User: The target is an SRPBCC family protein from Haloarculaceae.

Target sequence: MPRIQRETRIDAPRERVFDLARHVEAHVATMPDEEAVAGTGLLGPGDRVTFRAPQFGVPFELAAEVVGFDRPRRFRDVQRSGVFGSLSHEHTFEEVEGGTLMRDDVRFSMPFGPLGRLGAPVARWRLRRLVDYHAKALKRLAEGENWRRYLDD

Starting binder: SPSPSSLSALFLFFRNFLVRVAAELRRRLGGVRPSPASFGFEAAVRRDFLGLDEVDEDVKGNEEEDREADEEALRVALALVRLLERRLRNL

The predicted pose of the binder on its target:
């Protein structure tokens, strides 16, 4: 099963980073070609969100559900509908000196059995780039001033 | 149901997509990096094409693992291009 593991050091309080990572509108703001067609606000246990983004002129949708939740240490979401056979994304947040160490652990399978598996390395490459882009954008959001738009302080 | 010409268009679309994927992978594996001076006009145009091209200096993984996976992705993309080109010739 293809797997993507990333670490991101974010100079912001863990609670802020955790809440931004599960905030639908913050996600949409960090991923400029995406829109949320279902779901809003701070996602909690059992909540669902559906994102829609065009890829090479074809609209792709992914419906995800929060199936693990332990604020502010971790949450886990899984694909319920989308282009993968399965997809699970574990988010963990560790307090470190001066900030937060965020980890993304993504595991997925391809659809269509052996035919889908032929394309897995390309799919992994593309997904890794999306995960990295989002993590960098979340870092910038949490470390700047614009996070206040999404979290009432 | 798809006609032979519609099927040819679909195969050509995926072939062209995979060629672009391979070109990006080859560039990254070749070690050529955009300089800060090249981020102006050219970066804006390439950002529209590649979309998510920004390098993840602040996001860490295992560099050797990433390189090996990118090399495999390149091999797969090129192999699929060749397969699609054979299918196009046989349509």
């Amino acid at each position: 099963m293809p797997r993507i593991q990333r670490e991101t050091r974010i100079d912001a309080p863990r609670e802020r980073v955790f809440d931004l990572a599960r905030h639908v509108e913050a996600h949409v703001a960090t991923m400029p070609d995406e829109e949320a067609v279902a779901g809003t606000g701070l996602l909690g246990p059992g909540d669902r969100v559906t994102f829609r983004a065009p890829q090479f002129g074809v609209p792709f949708e992914l419906a995800a559900e929060v199936v693990g939740f332990d604020r502010p240490r971790r949450f886990r979401d899984v694909q319920r509908s989308g282009v993968f056979g399965s997809l699970s994304h574990e988010h963990t947040f560790e307090e470190v000196e001066g900030g937060t160490l965020m980890r993304d652990d993504v595991r997925f399978s391809m659809p269509f059995g052996p035919l889908g598996r032929l394309g897995a390395p390309v799919a992994r490459w593309r997904l890794r780039r999306l995960v990295d882009y989002h993590a960098k954008a979340l870092k910038r959001l949490a470390e700047g001033e614009n996070w206040r738009r999404y979290l009432d302080d | 149901s798809p006609s032979p010409s519609s099927l040819s268009a679909l195969f050509l679309f995926f072939r062209n997509f995979l060629v672009r994927v391979a070109a990006e992978l080859r560039r990254r594996l070749g070690g050529v990096r955009p300089s800060p001076a090249s981020f102006g006009f050219e970066a804006a145009v390439r950002r529209d094409f590649l979309g998510l091209d920004e390098v993840d200096e602040d996001v860490k993984g295992n560099e050797e693992e990433d390189r090996e996976a990118d090399e495999e992705a390149l091999r797969v993309a090129l192999a699929l291009v060749r397969l699609l080109e054979r299918r196009l010739r046989n349509l």

All structures and shifts in binding here are computed predictions, unconfirmed by measurement.

What does R47Y/D66L do to the binder?

Advisor: R47, in helix 2, has no steady target contact, while D66, in helix 3, forms a salt bridge with target R6 and touches R128. The pair is predicted to weaken binding. No reliable pose emerges, but removing an acid beside two arginines may be costly.

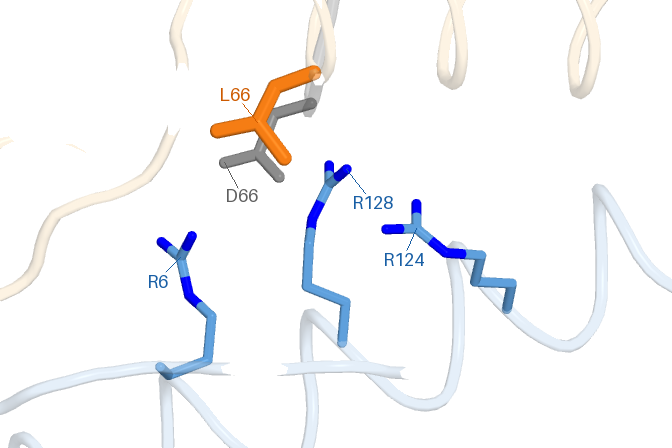
D66L near target R6, R124 and R128, with the old side chain gray, the new one orange and target residues blue. In every panel, a dashed line is a polar contact in that particular model; only those that persist from model to model count as bonds in the text.

User: What about L18D/D58L?

Advisor: L18, in helix 1, grazes target V122, and loop residue D58 rests against target K139. This step is predicted to be damaging, and the binder's placement is uncertain. Putting charge near valine and removing it near lysine could both hurt.

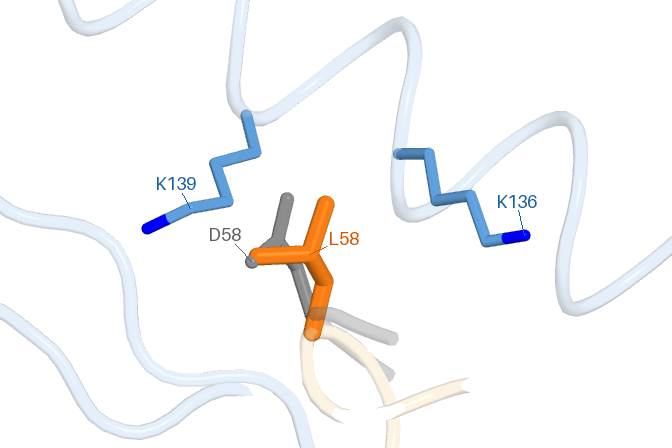
D58L beside target K136 and K139.

User: And L25M/D66E?

Advisor: L25, in helix 1, contacts target W125, and D66 pairs with target R6. The changes are predicted to be tolerated without gain, so the parent sequence stays. In a shifted pose, M25 still meets W125 and E66 bridges to target R124 and R128, suggesting that either acid can suit this basic patch.

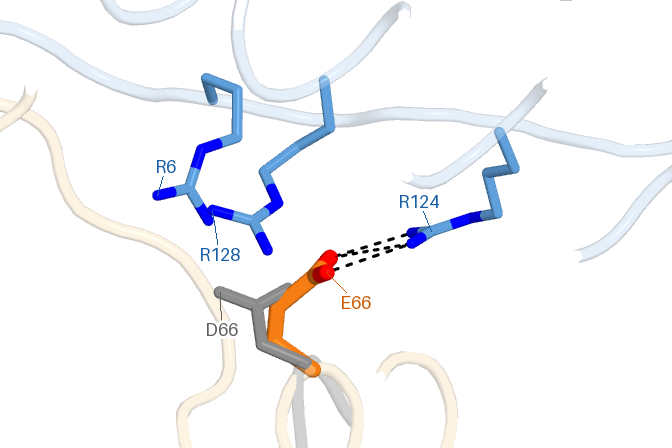
D66E among target R6, R124 and R128.

User: How does L25K/L50R/L52D fare?

Advisor: L25 touches target W125, and L50, in helix 2, brushes target R126 and R129. Loop residue L52 contacts target L130 and Y133, with a backbone hydrogen bond to R129. Predicted binding is about the same, and the changes are not kept. None of the new residues holds a steady contact, and the binder shifts, bringing its S6 against target F112. These leucines appear dispensable.

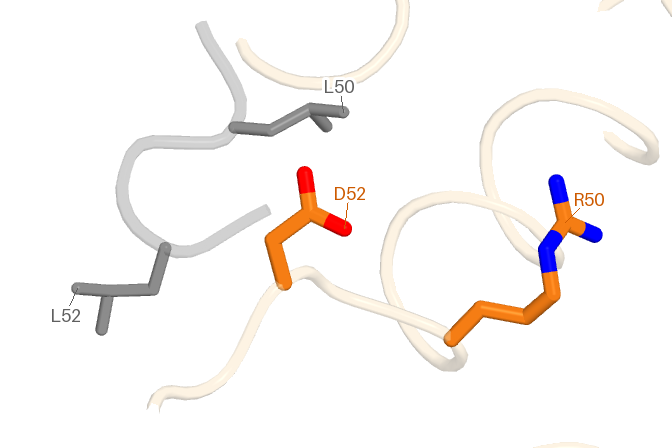
L52D and L50R, with the old binder overlaid on the new pose and no target residue near enough to draw.

User: What happens with F17L/A73L?

Advisor: F17, in helix 1, lies against target F56, and A73, in helix 3, against target P121. Weaker binding is predicted, with no dependable pose. Lost aromatic contact or crowding at P121 might be responsible.

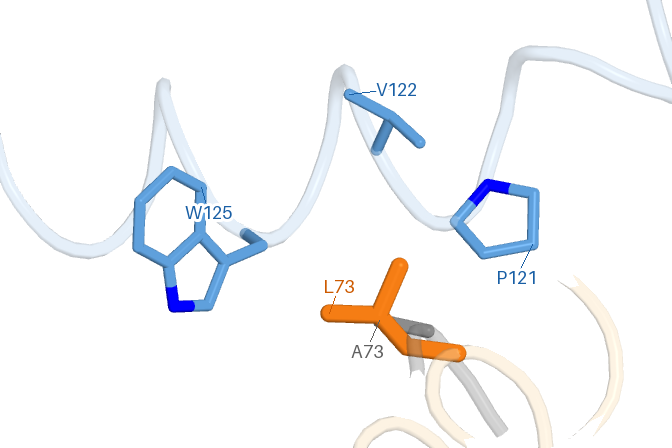
A73L near target P121, V122 and W125.

User: And G51F/E72F?

Advisor: Loop residue G51 skims target Y133, while E72, in helix 3, meets target P121. Together the changes are predicted to be damaging. The binding geometry is unresolved, so contacts cannot explain why.

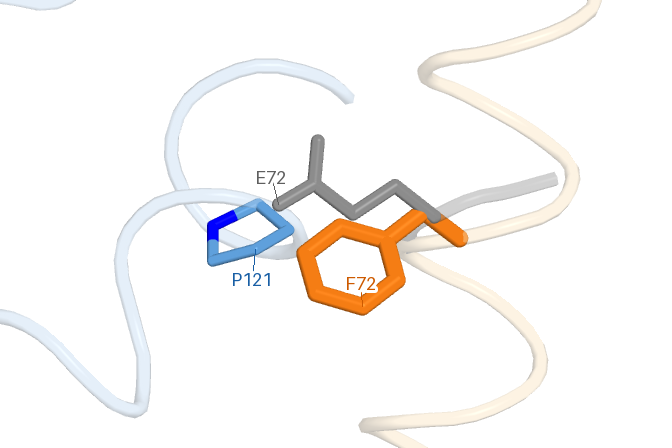
E72F beside target P121.

User: What about F17W/V59H/D70W?

Advisor: F17 touches target F56, and loop residue V59 nestles among target R6, D132, A135 and K136. D70, in helix 3, forms a salt bridge with target R128. This step is predicted to weaken binding greatly. Without a trustworthy pose, added bulk and the lost charge pair are only possible causes.

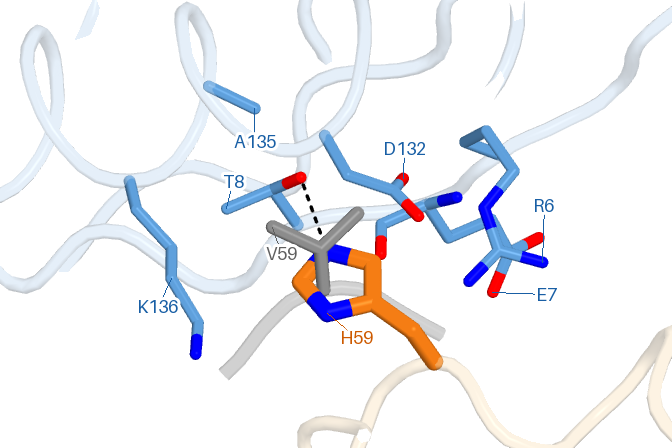
V59H amid target R6, E7, T8, D132, A135 and K136.

User: What does E24A/D58E/A73G do?

Advisor: E24, in helix 1, contacts target W125 and pairs with R129. D58 meets target K139, and A73 target P121. The combination is predicted to be damaging and leaves the pose unclear. It removes a salt-bridging acid, and glycine may loosen helix 3.

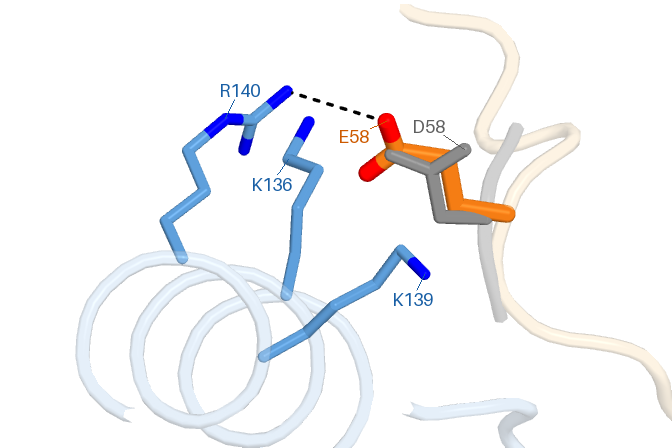
D58E near target K136, K139 and R140.

User: And A9P/L50F?

Advisor: A9, in helix 1, has no lasting contact, and L50 only grazes target R126 and R129. This step is predicted to strengthen binding and becomes the parent sequence. P9 meets target F60, while F50 lies against target W125 and makes backbone hydrogen bonds to W125 and R129. The pose shifts: binder L10 reaches target M110 and P111, and binder E24 loses its salt bridge. Better coverage of nonpolar surface may explain the gain, though neither change is tested alone.

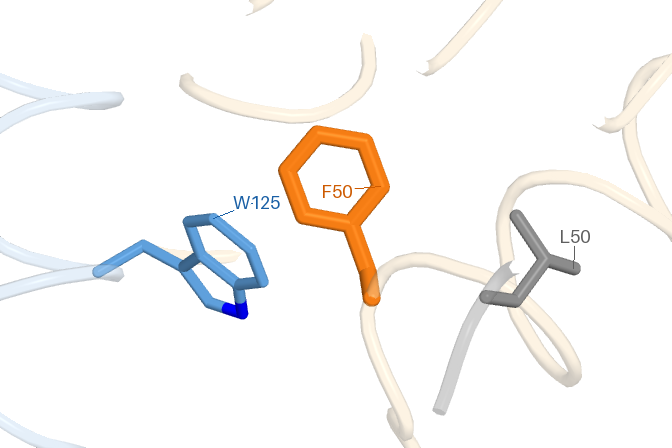
L50F beside target W125, with the old binder overlaid on the new pose.

User: How does L10S/F13W/R46L fare?

Advisor: In helix 1, L10 touches target M110, P111 and F112, and F13 touches target Q55, F56, F60 and R126. R46, in helix 2, lacks a steady partner. The changes are predicted to be highly advantageous, and all are carried forward.

S10 hydrogen-bonds to the backbone of target V83. W13 does likewise with target P59 while contacting Q55, V58, F60 and V83. Binder F14 gains target V83, F84 and P111, and L46 stays unengaged. The serine hydroxyl and tryptophan ring NH offer bonds their predecessors cannot, which may jointly anchor the helix.

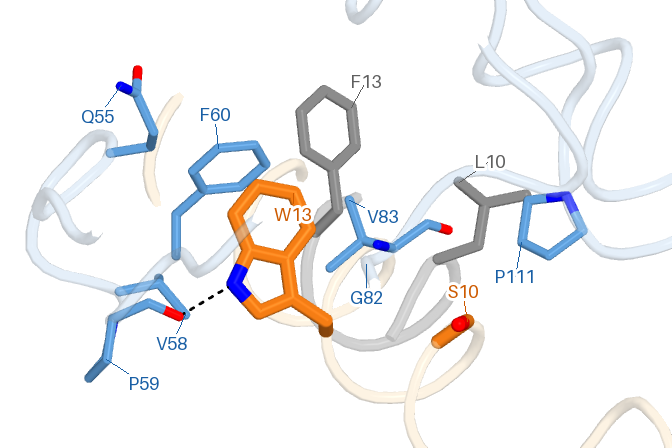
F13W and L10S near target Q55, V58, P59, F60, V83 and P111, with the old binder overlaid on the new pose.

User: What about A77V/L88E?

Advisor: Both sit in helix 3 without steady target contacts. Stronger binding is predicted, making this the parent sequence. V77 reaches target V122, which binder V21 no longer touches, while E88 finds no partner. Valine plausibly fills a nonpolar gap, although an indirect contribution from E88 remains possible.

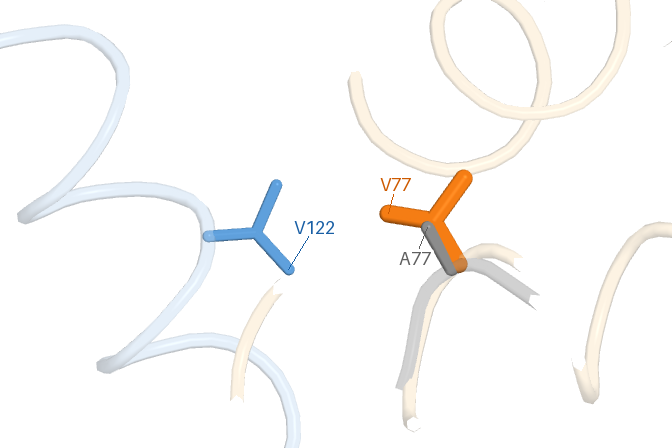
A77V beside target V122.

User: And E24I/D58H?

Advisor: E24 now rests against target F56, and D58 still meets target K139. The pair is predicted to be severely damaging. No convincing pose results, but losing negative charge near the lysine could contribute.

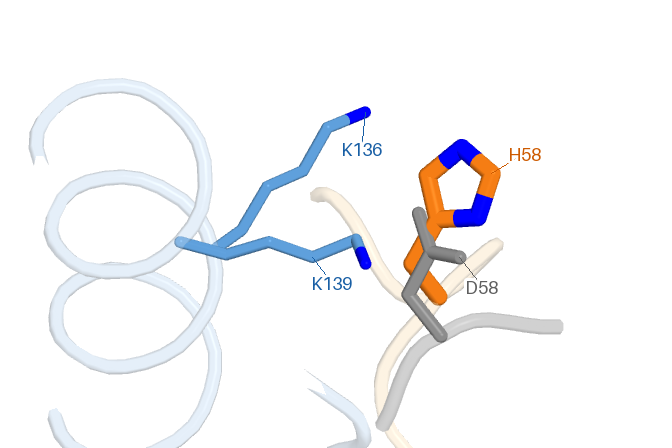
D58H near target K136 and K139.

User: What happens with F17Y/L18M?

Advisor: F17 contacts target Q55, F56, V122 and R126, while L18 contacts target L115, G119 and V122. Binding is predicted to weaken sharply. Y17 keeps only F56, M18 hardly reaches V122, and binder W13 loses its hydrogen bond to target P59. The added hydroxyl or the altered aliphatic shape may disrupt a close fit.

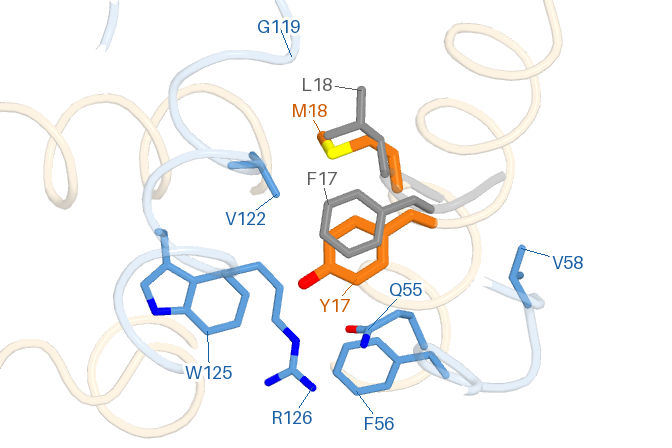
F17Y and L18M among target Q55, F56, G119, V122 and R126.

User: And F14I/F17Y?

Advisor: F14, in helix 1, sits against target V83, F84, M110 and P111, and F17 spans target F56 and V122. This step is predicted to be very damaging, with no settled pose. Tyrosine at 17 is again a suspect, but losing the F14 ring could matter too.

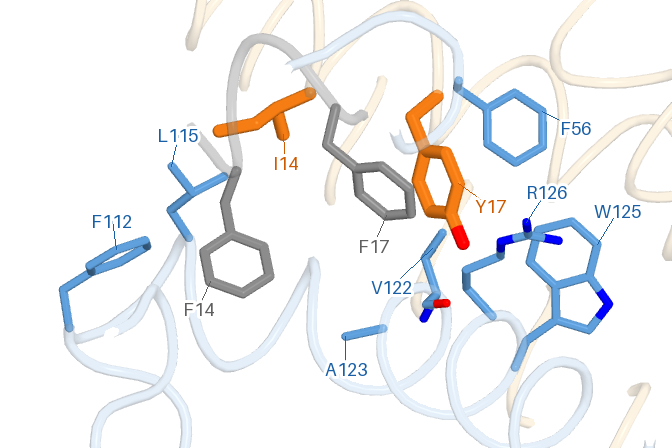
F17Y and F14I near target F56, F112, L115, V122 and R126, with the variant overlaid on the earlier pose.

User: What does W13F/G61A/D66E do?

Advisor: W13 lies against target Q55, V58, F60 and V83 and bonds to the P59 backbone. Loop residue G61 brushes target Q5 and R6, and D66 bridges to target R6 and R124. The changes are predicted to weaken binding greatly, leaving the placement uncertain. Since D66E is tolerated in an earlier setting, suspicion falls on the lost tryptophan hydrogen bond or a less flexible loop.

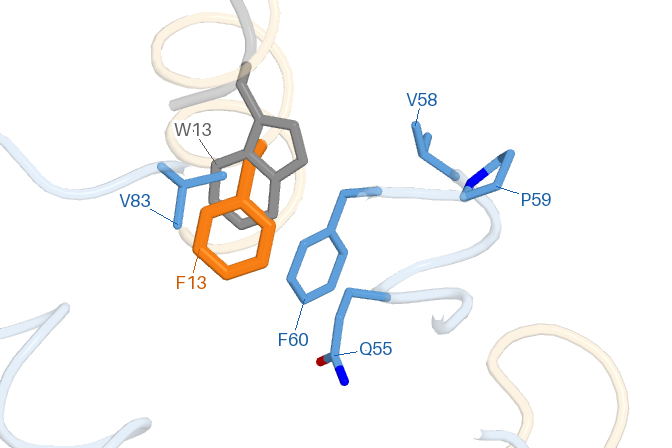
W13F amid target Q55, V58, P59, F60 and V83.

User: How about F14W/A73F?

Advisor: F14 occupies the target patch around F84 and M110, and A73 touches target P121 and V122. The pair is predicted to be strongly damaging. W14 moves to target G119 and V122, F73 adds target W125, and binder S10 loses its hold on target V83 and P111. The extra bulk probably displaces helix 1.

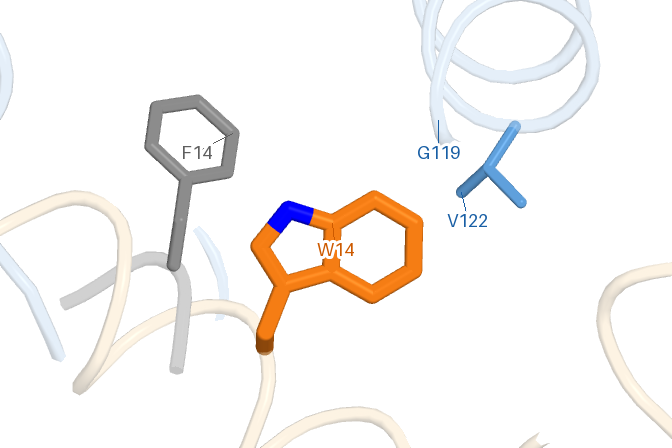
F14W near target G119 and V122, with the old binder overlaid on the new pose.

User: Which design is best overall?

Advisor: The one carrying A9P/L10S/F13W/R46L/L50F/A77V/L88E has a confidently modelled interface and is predicted to bind far better than the starting binder.

Its sequence: SPSPSSLSPSFLWFRNFLVRVAAELRRRLGGVRPSPASFGFEAAVLRDFFGLDEVDEDVKGNEEEDREADEEALRVVLALVRLLERRERNL

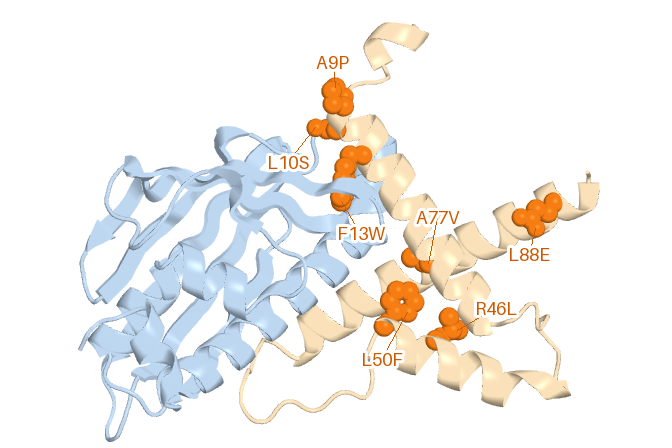
The whole final complex, with the target pale blue, the binder pale orange and side chains that differ from the start as orange spheres.

User: What does this target want from a binder?

Advisor: The predictions favor a closely fitted, largely nonpolar helix 1. S10 and W13 bond to the target backbone at V83 and P59, F14 covers target F84 and M110, and F17 and L18 cover target F56, L115 and V122. They also favor an aromatic at binder position 50 against target W125, and compact nonpolar residues at 73, 76 and 77 around target V122.

Binder acids E54, D56, D66 and D70 complement target R129, K136, R6, R124 and R128. In the binder's loop, D58 and V59 add contacts, and K60 makes a backbone hydrogen bond with target E7.

The predictions disfavor replacing W13, F14 or F17, resizing A73, altering D58, or removing the charge at 66 or 70. Each of these preferences is inferred from changes made in combination.